# Editing a minibinder against a VTC domain-containing protein

The target is a VTC domain-containing protein, or possibly one domain of it. Its site is a largely helical surface with neighboring loops, mixing nonpolar and charged side chains.

Target sequence: MNKKLNYRFEMKHKITEADVLALKSRLYPIMKKDENASKDGKYLIRSLYFDTPEDKALLDKLNGVAIREKFRIRFYNNDCSYIRLEKKIKHYNMTSKLSTNLTKKEVINILNNDIEFLKESTNCLLREFYLKLKCERLEAKSIVDYNREAFIYPVGNVRVTIDSDIKTSVNSVDLFNKDLPTISVIDENMTVLEVKYDEFIPDFIKDLIQINKTTSTAVSKYASSRLYI

The 80-residue starting binder: DDEEIRVVLMWYVRSGNAVLAGELRFYPDDFTREELLELMRLAFEVFGGLDPDLDVTVTLVDPDGNILAPLEDPRPLELR

The predicted pose of the binder on its target:
Amino acid sequence: MNKKLNYRFEMKHKITEADVLALKSRLYPIMKKDENASKDGKYLIRSLYFDTPEDKALLDKLNGVAIREKFRIRFYNNDCSYIRLEKKIKHYNMTSKLSTNLTKKEVINILNNDIEFLKESTNCLLREFYLKLKCERLEAKSIVDYNREAFIYPVGNVRVTIDSDIKTSVNSVDLFNKDLPTISVIDENMTVLEVKYDEFIPDFIKDLIQINKTTSTAVSKYASSRLYI
Amino acid sequence: DDEEIRVVLMWYVRSGNAVLAGELRFYPDDFTREELLELMRLAFEVFGGLDPDLDVTVTLVDPDGNILAPLEDPRPLELR
């Protein structure tokens, strides 16, 4: 149908555990928890990141290239019945995400270089992924695990997420291994605050999320997984 | 470093005024000519070439930026 991309503004901050406690106390009375979260409001995310042999996505991020993209395969709470292929597009300070479903069998085929089924799909994102795998030799690079807690405010379509316990695989892309050995990224207990919104964010929410002395905008979970291994 | 990387350029014309361009890089030794034509046809389709509202071009470019003649029509047979 239409190929219209939905761009959102996105801000990322590295925050401390004390910052998290203070932030959550301010958010709870005002914002709604994500309905899809488990009973404790958190969900485990496992992401498999893809990059070229020349590390184009990594280097574009490190070099501050304004227009960049990356591919990942992601699933939640170790639930292999719902797996997403995602293309994340950065366009200056705005982001867009394209996504579609994959089955576990399809993911296993991709990891084994059995990818011709992607070319024959009716889904444009799957065919684009095929082109990148074939042409640019896109390959699985790292697995990143973390817990996410999400807060939503309808005005501005604001989404605030707190990503904690960020871990990465050591030289492995064994995506469906629940017992995969992982290590914390070098900044142990690294916690990332993400804020996404459509056109604007209400001023009182901006005031709620301001964290003095937080590290801004340089944070990438994928980059952290690659630089410290 | 003497690998040839060819750039595939694509155009979207959204609402008649917007032009988007993109690229696919590839290693020419990975493909026969026939495989490359198939990949170009697929790129044309993926990036909106079958949508009558879009004007899409797929062009091969060598590493120095020269346009390589003449993969003239990447479309499926029914579109030629």

All complex structures here are predicted, and effects on binding are computed from them rather than measured. Each mutant is made from and compared with the baseline, the best design so far.

## R14W + L24V + Y27G

What do two loop edits and a smaller strand residue do? Predicted binding is far weaker, with no reliable pose. In the baseline, binder R14 grazes target K4, L24 rests on target L131 and K132, and Y27 hydrogen-bonds to target E54 and lies against R137. Shrinking the last two plausibly removes useful contact.

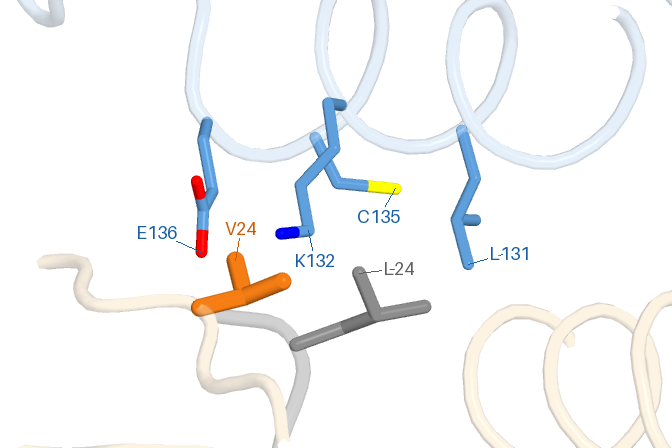
L24V is shown with the old side chain gray, the new one orange, and target L131, K132, C135 and E136 blue. Here and below, any dashes link polar atoms that lie close in one sampled model; the description keeps to bonds found in a majority of the models.

## R25L + D30N + A43K

What if two charges go and another appears in helix 1? The calculation strongly disfavors this mutant and cannot place it confidently. Asparagine cannot keep binder D30's salt bridge to target R137, and lysine brings charge near nonpolar target L131. Binder R25 bonds to target E136 through the backbone, so its edit is harder to interpret.

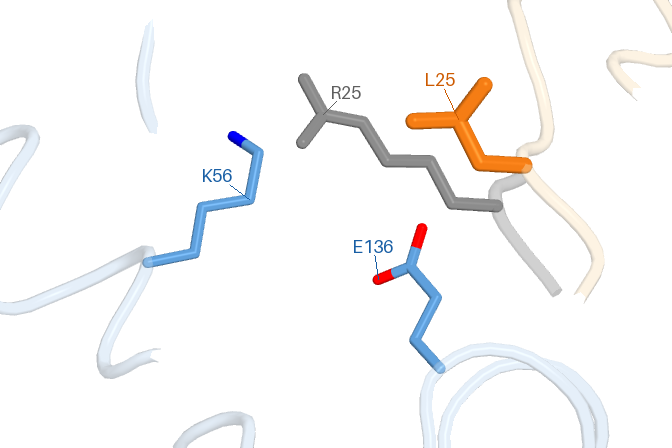
R25L is overlaid on the baseline pose beside target K56 and E136.

## R14T + F26R + Y27H + E45R

How do two new arginines and two loop edits fare? The mutant is expected to be a much weaker binder, and its position is uncertain. Binder F26 covered target C135, and E45 paired with target R127. Arginines there may bury a charge and repel a former partner, though the loop edits could also contribute.

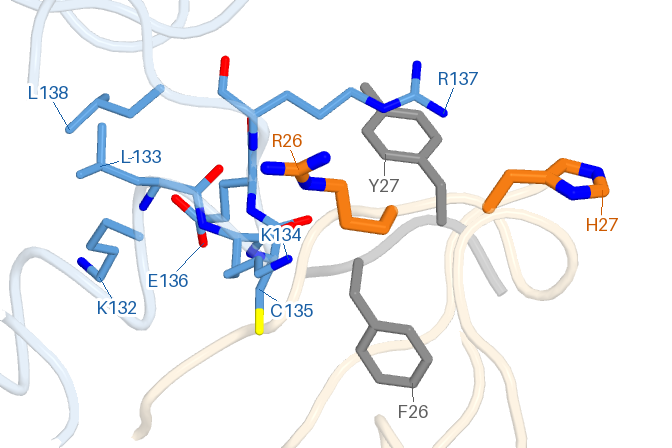
Y27H and F26R are overlaid on the baseline pose near target C135, E136 and R137.

## L24I + Y27W + V46T

Do three fairly conservative swaps matter? Predicted binding is about the same, so the baseline stays. Binder I24 extends its reach to target C135 and E136, while W27 loses tyrosine's hydrogen bond to target E54. Binder T46 bonds to target R127 but leaves L131. Gains and losses may cancel.

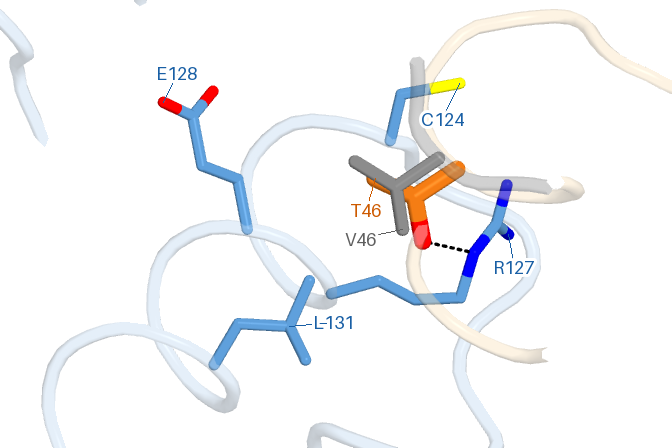
V46T appears with target C124, R127, E128 and L131.

## E38Y + L39A + F47Y

What happens when helix 1 takes two tyrosines and an alanine? Predicted binding is weaker. Binder Y38 leans on target K119 and Y47 adds a hydrogen bond to target E128, but A39 only skims target C135, which leucine covered. The lost nonpolar contact may outweigh the additions.

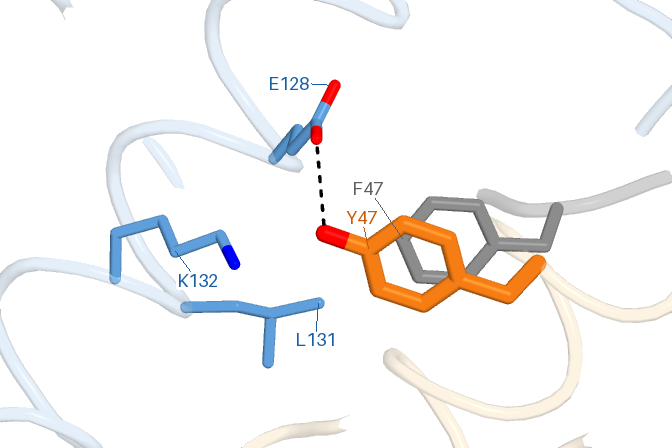
F47Y appears with target E128, L131 and K132.

## L24F + V46S + L54N

How does a strand aromatic combine with two polar edits? The mutant is strongly disfavored, and no dependable complex emerges. Binder L24 and V46 both met target L131, so a bulkier ring and a small serine may spoil that fit. Binder loop residue L54 had no lasting contact to lose.

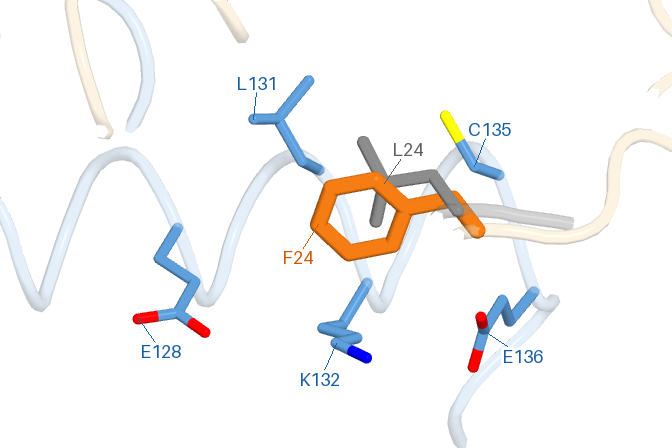
L24F appears with target L131, K132, C135 and E136.

## A43V + F47H + D51Y

What follows from editing helix 1 and the next loop? This is expected to be a weaker binder. Binder V43 engages target L131 more fully than alanine did, but H47 loses target E128, and unedited V46 loses both. Binder Y51 merely brushes target K3. The helix probably sits less snugly.

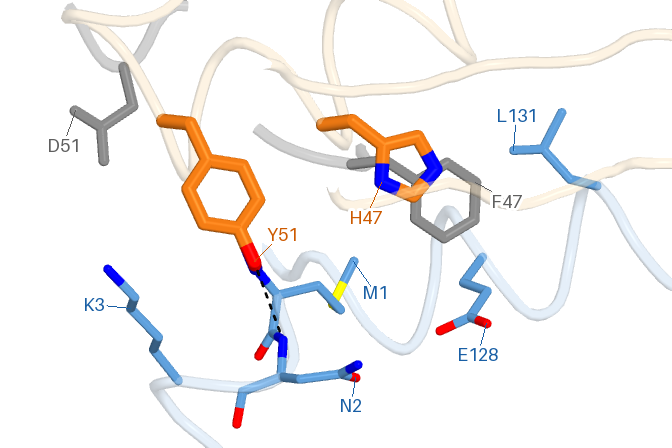
D51Y and F47H appear with target M1, N2, K3, E128 and L131.

## A21V + G22E + V46T

What does T46 do alongside two strand 2 edits? Predicted binding is stronger, and all three edits enter the baseline. Binder T46 keeps valine's contacts with target R127, E128 and L131 and adds a hydrogen bond to R127. Binder V21 makes no steady contact, and E22 sits near the like charge of target E128. Threonine's hydroxyl is a plausible contributor, but an earlier mutant containing it showed no gain.

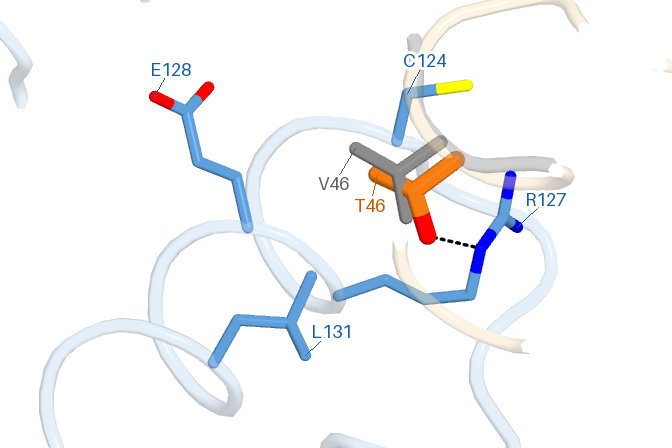
V46T is drawn beside target C124, R127, E128 and L131.

## L39F + F47W + P63L

Do larger helix side chains and a loop leucine change anything? The calculation has no clear preference, and the baseline stands. Binder F39 picks up target L131 as T46 loses it, suggesting an even trade. Binder W47 still lies against target E128, and position 63 stays off the interface.

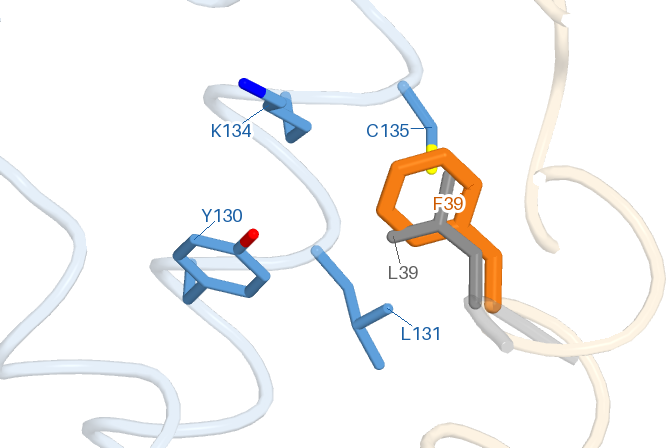
L39F appears with target Y130, L131, K134 and C135.

## D2P + L24F + R25K + L39I

How do a loop proline and three chemically similar replacements fare? Predicted binding is weaker. Binder F24 loses target E136, while K25 keeps the backbone bond to it but no longer packs against it or target K56. Binder I39 loses target K134, and P2 loses a faint contact with target R137. These small losses may add up.

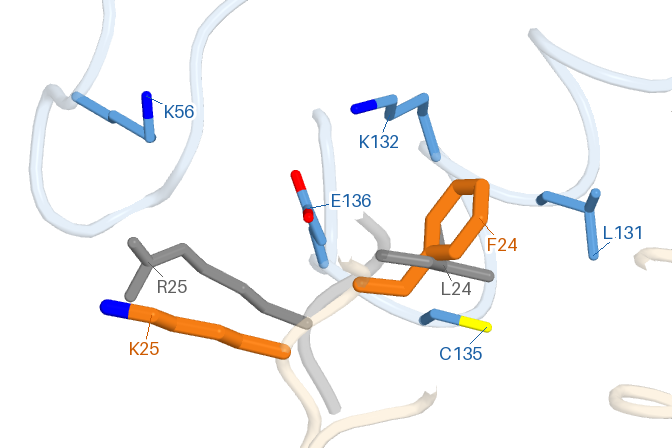
L24F and R25K appear with target K56, L131, K132, C135 and E136.

## D2W + F26Q + A43Y

What about two new aromatics and a strand glutamine? The calculation heavily disfavors them and finds no convincing pose. Glutamine puts a polar group where binder F26 met target C135, and tyrosine may be too large where binder A43 fitted against target L131. Binder D2 only grazed target R137.

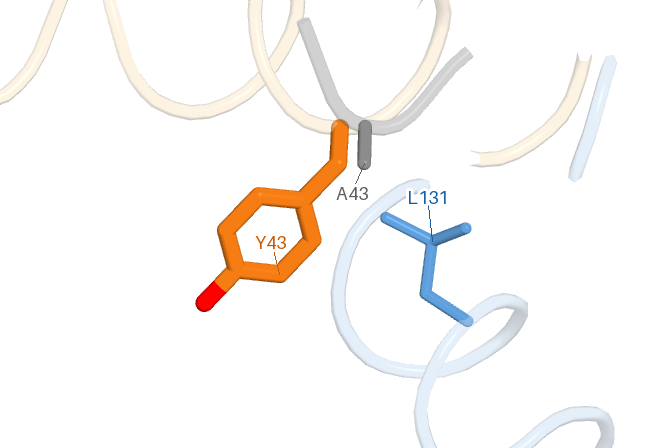
A43Y appears with target L131.

## L24E + R25H + E38Y + T46F

What if strand 2 and helix 1 each take two edits? Predicted binding is much weaker, with no trustworthy placement. Binder E24 puts charge where leucine covered target L131 and C135. Binder Y38 cannot keep a salt bridge to target K119, and F46 lacks threonine's hydroxyl for target R127. Any of these, or the histidine, could contribute.

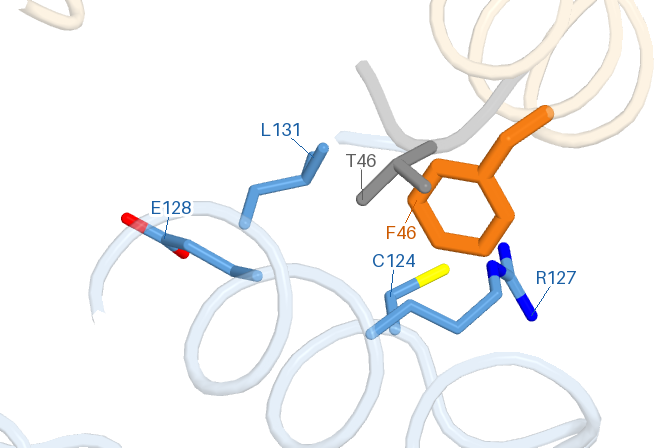
T46F is overlaid on the baseline pose beside target C124, R127, E128 and L131.

## E3L + F26I + L50M + L54Y

How do four largely nonpolar replacements fare? The mutant is expected to be a stronger binder and becomes the baseline. Binder I26, on strand 2, covers target C135 as phenylalanine did. Binder L3 and M50 make no lasting contact, and loop residue Y54 skims target N2 like its predecessor. The contacts do not explain the gain.

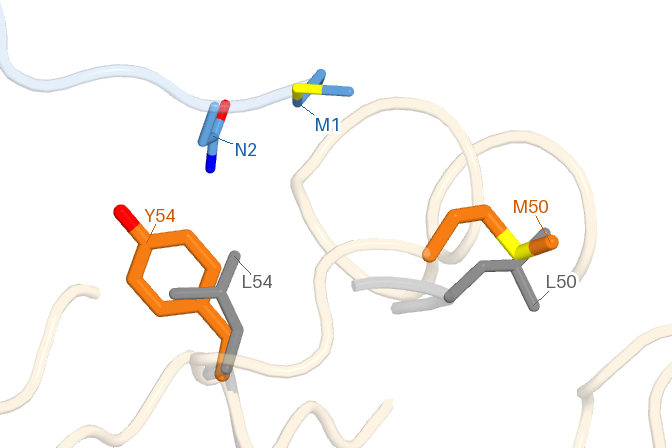
L54Y and L50M appear with target M1 and N2.

## L20E + G49D + D53E

What do three acidic replacements do? The calculation favors them, and all are carried forward. Binder D49, in helix 1, forms a salt bridge with target R127 that glycine could not, a likely contributor. Binder M50 now meets target C124 and E128, while T46 trades target L131 for C124. Neither binder E20 nor E53 steadily touches the target.

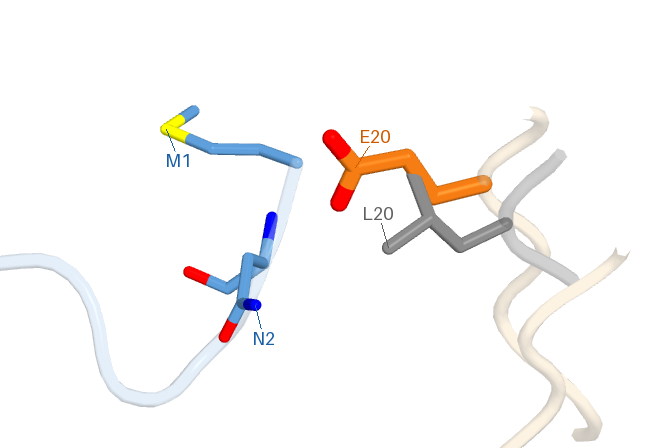
L20E appears with target M1 and N2.

## E20L + L24I + E53D + L71R

What if two of those edits are reversed and two others added? Predicted binding is essentially unchanged, and the baseline is kept. Binder D53 pairs with target K4 and I24 adds target E136, but M50 loses target E128. Since binder D49 remains, it may have driven the previous gain, although the added edits blur that inference.

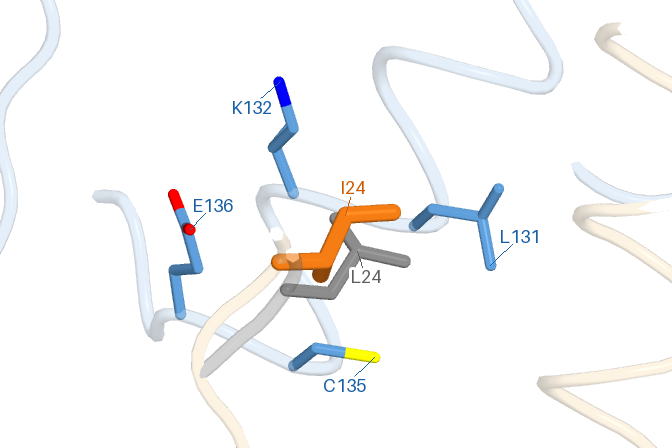
L24I appears with target L131, K132, C135 and E136.

## I5D + L39F + F47Y

How does a strand 1 aspartate combine with two helix aromatics? The mutant is expected to be a far weaker binder. Yet binder F39 adds target L131 and K134, and Y47 hydrogen-bonds to target E128, so the edited contacts do not explain the drop. Binder I5 is off the interface, and a charge there may disturb the fold. Binder R25 also loses its salt bridge to target E54.

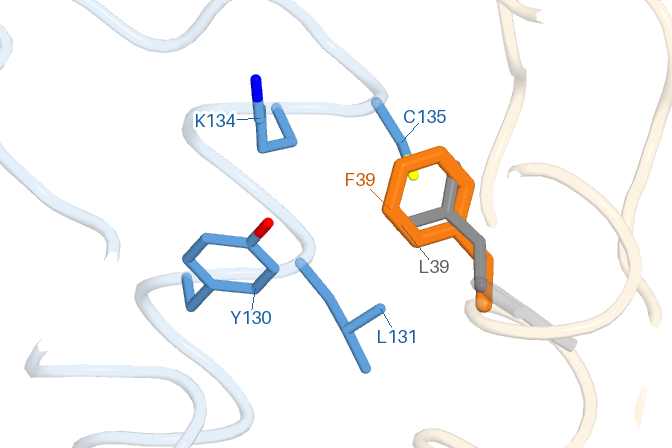
L39F is drawn beside target Y130, L131, K134 and C135.

## E3L + L20E + A21V + G22E + F26I + V46T + G49D + L50M + D53E + L54Y

The best design carries these ten edits. Its predicted binding is far stronger than the starting design's, and its interface is modelled with confidence.

Final sequence: DDLEIRVVLMWYVRSGNAVEVEELRIYPDDFTREELLELMRLAFETFGDMDPEYDVTVTLVDPDGNILAPLEDPRPLELR

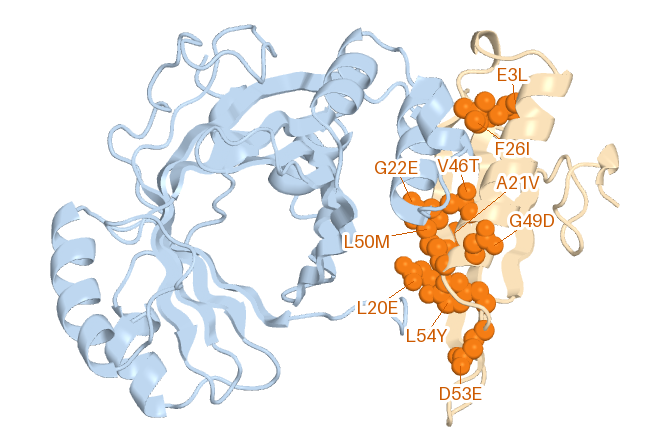
The final complex shows the target in pale blue, the binder in pale orange, and side chains that differ from the start as orange spheres.

## What this target wants from a binder

The predictions favor nonpolar cover over target L131 and C135, supplied by binder L24, I26, F31, L39 and L42. Isoleucine appears tolerated at binder position 24, and phenylalanine at 26.

Around that patch, they favor matched polar partners. Binder T46 and D49 engage target R127, binder D30 pairs with target R137, and binder D51 with target K4. Binder R25 and Y27 meet target E54, with R25 also making a backbone bond to target E136.

Disfavored mutants carry charged or polar residues at binder positions 24 and 26, phenylalanine at 24, bulk at 43, alanine at 39, serine or phenylalanine at 46, tyrosine or histidine at 47, or charge at 5. Because these edits came in groups, each is a caution rather than an isolated effect. Overall, the predictions favor a close nonpolar fit at the center, with complementary charges at its rim.